User: The target is a DUF433 domain-containing protein from Microbispora.

Target sequence: MDFDRITAELDKLEGRPTIRSLRITVETVVRLVAAGWTFDDIVSDYPDLERADIKQALEYAAASTNVHYYRLRETA

Starting minibinder: SNFSKEIILLLVIILELLDRFFQTEDEGELEELEEQLEEAEEELEEAAAEQSEEAQEIVSGAVARRRAKRAAKRA

Computed backbone of the complex, before any changes:
């Protein structure tokens, strides 16, 4: 799987995976989708996100397995 | 405090099916997608219930939200 929409740079958000050059994390996208947000819901609040960004963020999260990218109610 | 790989993979399936659902006007395709979506939502609820009470609570609300949005389109 090629994740050309996901960036992880140590000098940005301490290396947390983000969407392209945006300051939106994979974790944020996963949490929104898991909470039942549709593509339209998410784009309304994050207009720079594209449908393919959201899909790839989820696929990246699935490939990365059960890691610190996914927070439900607990604070980290 | 995170979702299992199984839950995330089901979310990918549901998101893709929802995308097709909201883009099509073909009634036959809508019926097929609704059926596939309901199966995926049931699997998601089962996976969440096996993971944790927290995951189950979040997923249950999300399933209801998506069902309402689908119903609104078909109304």

All structures and outcomes here are computed predictions, not measurements.

How does Phe3Trp + Ala62Leu + Lys69Ser fare?

Reply: Binder Phe3 and Ala62 rest on target Ala34 and Ala35 respectively, while binder Lys69 meets target Thr38 and Asp41. Predicted binding is far weaker, and the candidate cannot be placed reliably. Crowding or the loss of lysine's salt bridge may contribute. The starting sequence remains the working design.

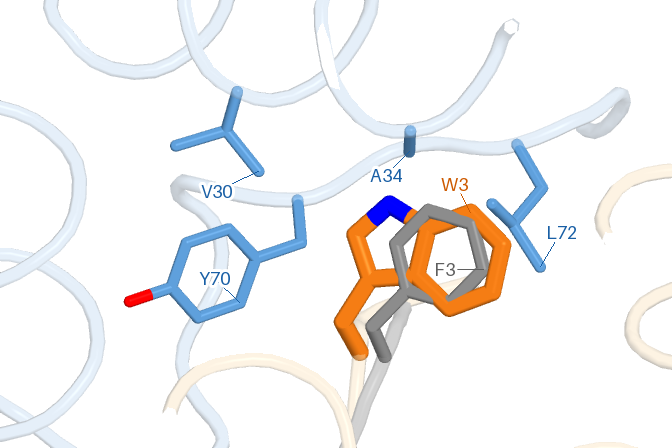
Phe3Trp is overlaid on the earlier pose, with the old side chain gray, the new orange, and target Val30, Ala34, Tyr70 and Leu72 blue. These views use one predicted model apiece and draw its polar contacts as dashes; the text follows the consensus of the predictions, so the two can differ.

User: What about Lys5Pro + Asp19Glu?

Reply: Binder Lys5 touches target Ala62, and binder Asp19 forms a salt bridge with target Arg51. The candidate ranks about level and is not kept. In a shifted pose, proline meets target Thr65 and Asn66. Glutamate reaches target Phe39 and preserves the bridge, which may explain the tolerance.

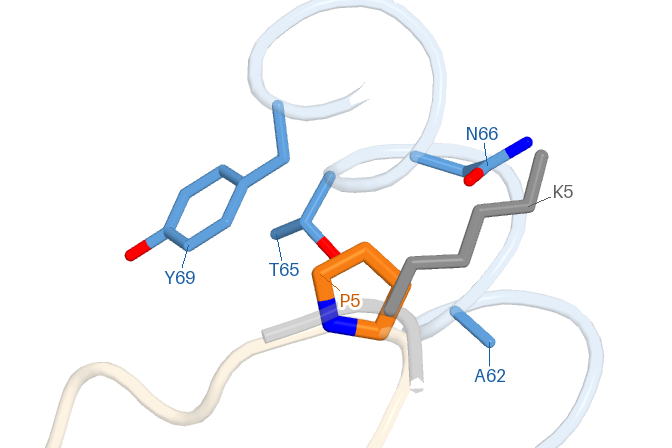
Lys5Pro appears with target Ala62, Thr65, Asn66 and Tyr69.

User: And Val12Gly + Glu45Ile?

Reply: Binder Val12, in the first helix, lies against target Leu58; binder Glu45, in the second, has no lasting contact. This candidate comes out ahead in the prediction and becomes the working design. Glycine only grazes Leu58 and isoleucine stays off the interface, but the pose moves, bringing binder Leu15 against target Thr38. That repositioning may be the benefit, though neither change is isolated.

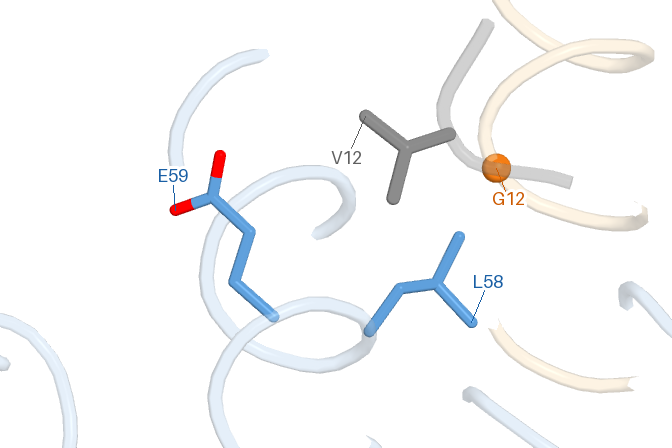
Val12Gly is shown with target Leu58 and Glu59.

User: What does Lys5Ile + Asp19Asn do?

Reply: The lysine touches target Ala62; the aspartate meets target Phe39 and pairs with Arg51. The modelled interface deteriorates sharply. Isoleucine contacts target Thr65 and Asn66, asparagine holds Arg51 through a hydrogen bond instead of a salt bridge, and binder Leu18 leaves target Thr38. Losing the charge pair is a plausible cause, although isoleucine may share the blame.

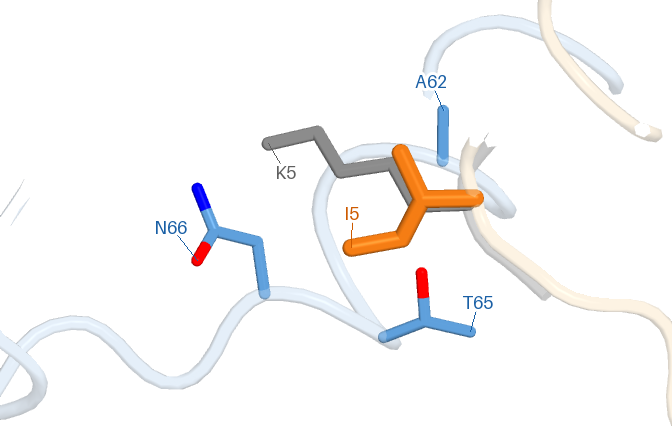
Lys5Ile appears beside target Ala62, Thr65 and Asn66.

User: How about Lys5Glu + Gln36Glu + Arg66Tyr?

Reply: Binder Lys5 and Arg66 touch target Ala62 and Gly36 respectively, while the glutamine has no stable partner. The candidate underperforms in silico. Both contacts survive, tyrosine hydrogen-bonds to the backbone of target Val33, and binder Glu16 gains target Phe39, while binder Leu18 loses target Thr38. These mixed contacts do not readily explain the decline.

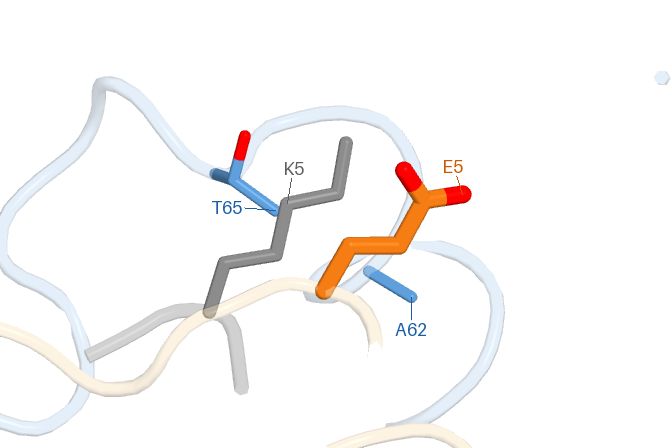
Lys5Glu is drawn with target Ala62 and Thr65.

User: What happens with Asp19Trp + Gln23Asp + Arg65Leu?

Reply: Binder Asp19 pairs with target Arg51, which binder Gln23 brushes. Binder Arg65, in the third helix, bonds to the target's Gly36 backbone and Asp41 side chain. Predicted binding is about unchanged, so the working design stays. Tryptophan lies across target Arg51, Ile54 and Lys55, and the new aspartate takes over the Arg51 bridge. These gains may offset the loss of Arg65's bonds and of packing by binder Leu15 and Leu18.

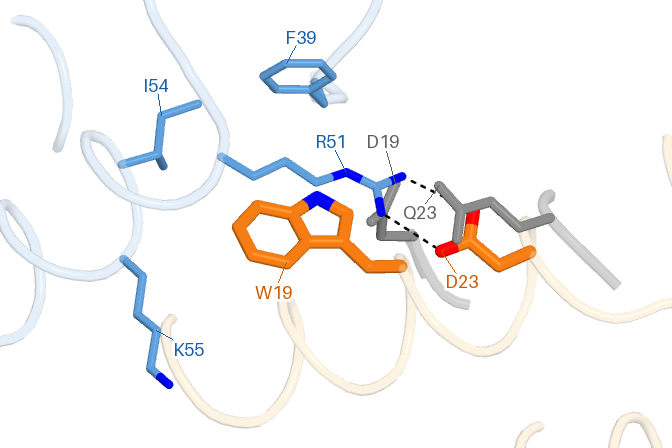
Asp19Trp + Gln23Asp appears with target Phe39, Arg51, Ile54 and Lys55.

User: And Asn2Thr + Leu11Met + Ala62Ser?

Reply: The asparagine has no regular contact, the leucine covers target Val33 and Ala34, and the alanine meets target Ala35. The ranking hardly moves, and nothing is adopted. Methionine and serine keep the same partners, suggesting that similarly sized replacements fit. Binder Glu16 and Phe22 add contacts with target Phe39 and Thr38, without evident benefit.

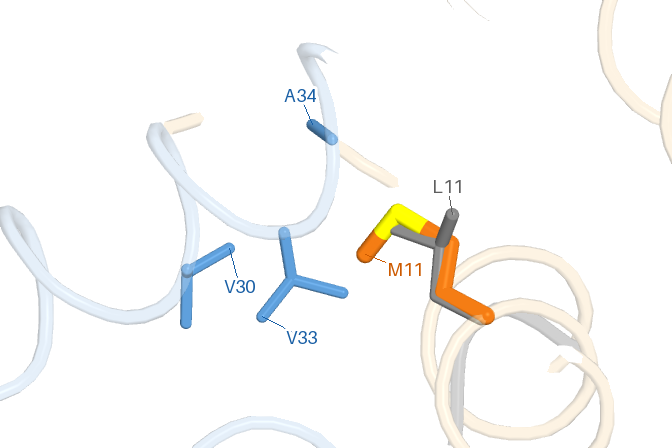
Leu11Met is shown with target Val30, Val33 and Ala34.

User: What about Asn2Gln + Phe22Tyr + Ala62Lys?

Reply: Binder Asn2 is unengaged, the phenylalanine skims target Thr38, and the alanine touches target Ala35. This candidate ranks far lower. Glutamine hydrogen-bonds to the target backbone at Thr65 and Val67, tyrosine settles on Thr38, and lysine still meets Ala35. However, the pose shifts and binder Arg65 loses its packing against target Gly36. A long side chain at binder position 62 may disturb the fit more than the added contacts help.

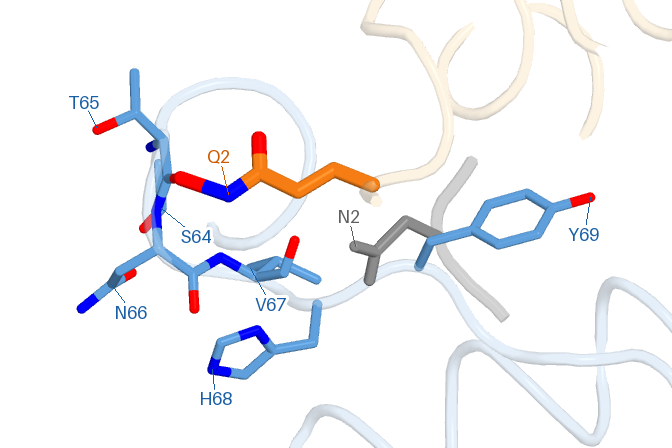
Asn2Gln appears with target Ser64 through Tyr69, the old binder overlaid on the new pose.

User: How does Lys5Ala + Leu9Val + Arg66Trp do?

Reply: Binder Lys5 and Leu9 both lean on target Ala62, and binder Arg66 on target Gly36. Predicted binding is stronger, making this the working design. Alanine keeps its contact, valine makes only a faint one, and tryptophan both covers Gly36 and hydrogen-bonds to its backbone. Binder Leu18 and Ala62 lose some packing. Glycine leaves the target's loop backbone accessible, which may suit a flat ring, but the credit belongs to the changes together.

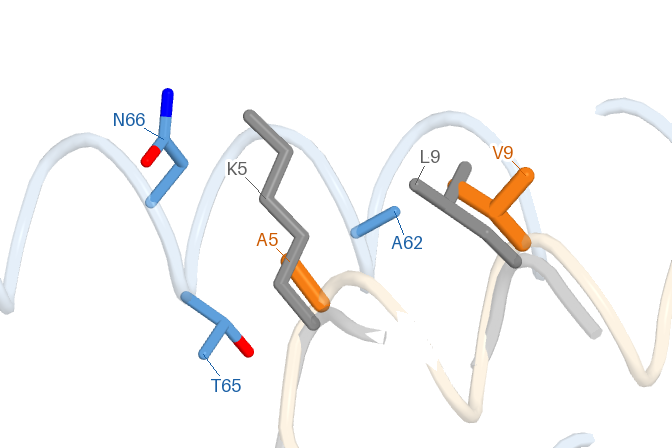
Lys5Ala + Leu9Val is drawn with target Ala62, Thr65 and Asn66.

User: And Ser1Arg + Val9Ala?

Reply: The serine lightly touches target Arg31, and the valine target Ala62. The candidate comes out behind in the prediction. Arginine finds no steady partner, and alanine's contact remains faint. Repulsion from target Arg31 is conceivable, but the contacts offer no clear explanation.

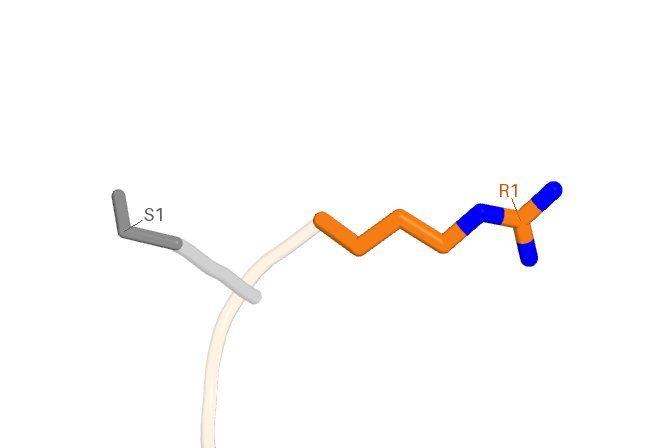
Ser1Arg is shown with the old binder overlaid on the new pose and no target residue near enough to draw.

User: What does Glu16Ile + Phe22Met do?

Reply: The glutamate grazes target Lys55, and the phenylalanine target Thr38. The modelled interface deteriorates. Isoleucine packs against Lys55, methionine is disengaged, and binder Leu15 loses target Val33. Removing an acid near lysine, or loosening that hydrophobic contact, could account for it.

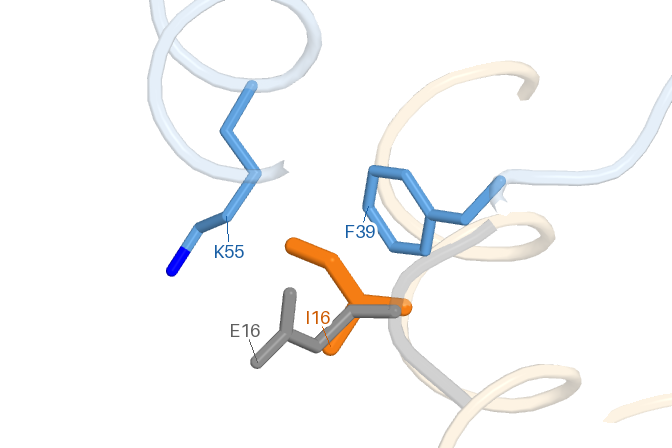
Glu16Ile appears with target Phe39 and Lys55.

User: How about Phe3Pro + Arg65Ala?

Reply: Binder Phe3 covers target Val30 and Ala34, while binder Arg65 holds target Gly36 and Asp41. The candidate underperforms heavily in silico. Proline loses the ring's contacts, alanine merely brushes Gly36, and binder Ile8 leaves target Leu58, despite new contacts from binder Glu16 and Lys69. Since an earlier candidate loses Arg65 without a net penalty, the missing ring may matter more, though that candidate has possible compensation.

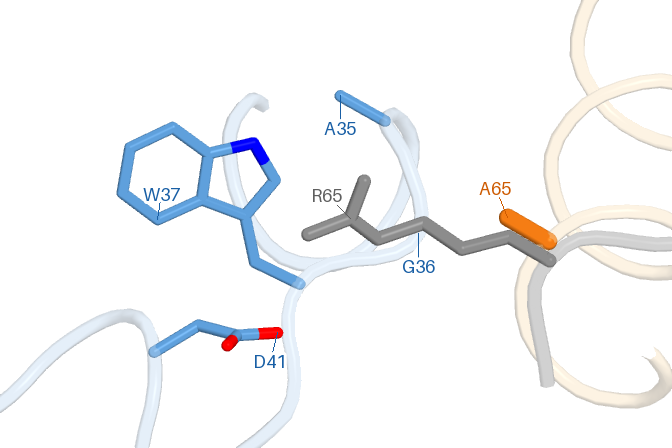
Arg65Ala is shown with target Ala35, Gly36, Trp37 and Asp41.

User: What happens with Ser1Ala + Ala5Asn?

Reply: Binder Ser1 skims target Arg31, and binder Ala5 sits against target Ala62. The pair ranks lower. The serine's contact disappears, asparagine trades packing for a hydrogen bond to that alanine's backbone, and binder Glu16 pairs with target Lys55. The new bonds may not repay the cost of removing water from polar groups.

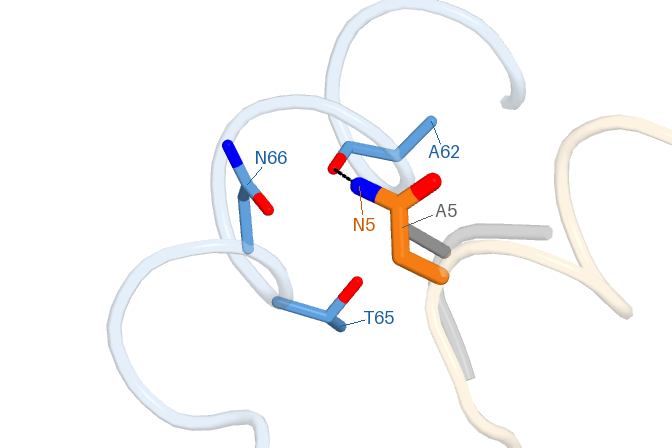
Ala5Asn appears beside target Ala62, Thr65 and Asn66.

User: And Ile8Met + Leu15Val + Ala62Tyr?

Reply: The isoleucine nestles among target Leu58, Ala61 and Ala62, the leucine meets target Val33 and Thr38, and the alanine grazes target Ala34 through Gly36. Predicted binding is much weaker, with no dependable pose from which to read contacts. Disrupted hydrophobic packing and added bulk at binder position 62 are both plausible causes.

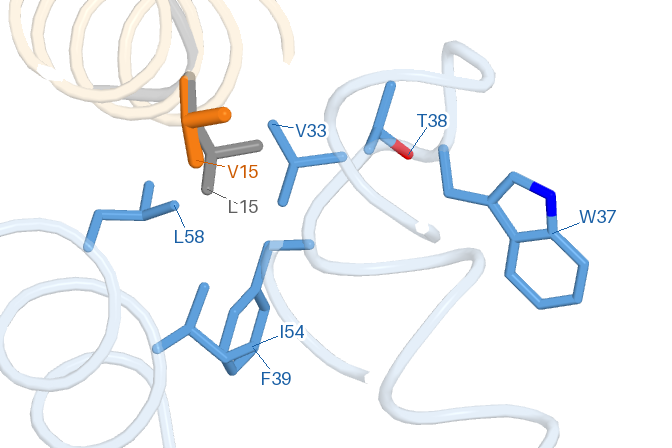
Leu15Val is overlaid on the earlier pose with target Val33, Trp37, Thr38, Phe39, Ile54 and Leu58.

User: What about Ile8Val + Leu11Thr?

Reply: Binder Ile8 contacts target Leu58, Ala61 and Ala62, and binder Leu11 contacts target Val33 and Ala34. This candidate falls far behind in the prediction, and its placement is uncertain. Both side chains shrink and one turns polar, probably leaving the target's nonpolar patch poorly covered.

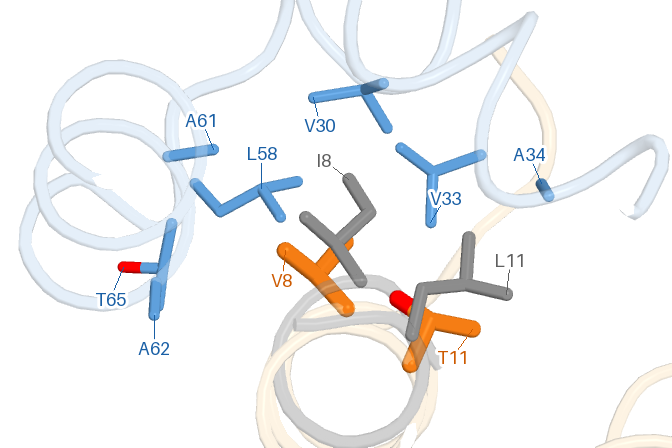
Ile8Val + Leu11Thr appears with target residues including Val33, Ala34, Leu58, Ala61 and Ala62.

User: How does Leu11Phe + Gly12Ile fare?

Reply: The leucine rests on target Val33 and Ala34, while the glycine scarcely reaches target Leu58. The candidate outperforms the working design in silico and replaces it. Phenylalanine keeps leucine's partners, isoleucine spans target Lys55, Leu58 and Glu59, and binder Glu16 forms a salt bridge with Lys55. Fuller packing probably helps, though the changes are not separated. The earlier gain with glycine therefore need not mean that position 12 must be small.

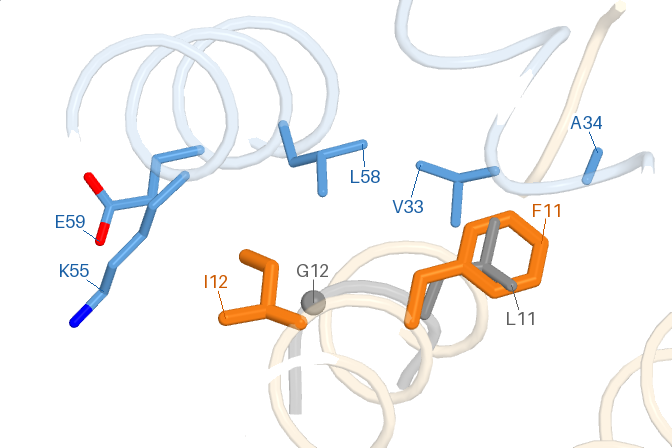
Leu11Phe + Gly12Ile is drawn with target Val33, Ala34, Lys55, Leu58 and Glu59.

User: Which design is best overall, and what does this target want?

Reply: The best is the current working design: SNFSAEIIVLFIIILELLDRFFQTEDEGELEELEEQLEEAEEELIEAAAEQSEEAQEIVSGAVARWRAKRAAKRA

Relative to the start, it carries Lys5Ala + Leu9Val + Leu11Phe + Val12Ile + Glu45Ile + Arg66Trp. It ranks far higher, with a confidently predicted interface.

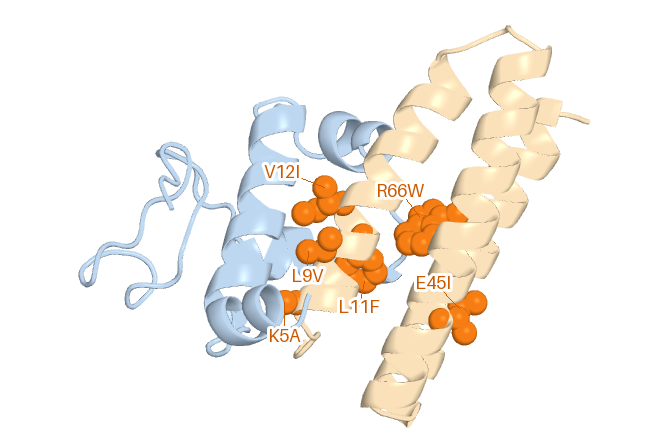
The final complex shows the target in pale blue, the binder in pale orange, and side chains that differ from the start as orange spheres.

The predictions favor a substantial hydrophobic face. Binder Phe3, Phe11 and Leu15 cover the area around target Val33 and Ala34, while binder Ile8 and Ile12 cover the helix bearing target Leu58. A small alanine appears to suit binder position 5.

They also favor complementary charges beside that face, with binder Glu16 and Asp19 facing target Lys55 and Arg51. From the third helix, binder Arg65 and Lys69 pair with target Asp41, and binder Trp66 lies on target Gly36.

Although the changes come in groups, the predictions argue against bulk at binder position 62, smaller or polar side chains at 8 and 11, replacing Phe3, and leaving target Arg51 without an acidic partner.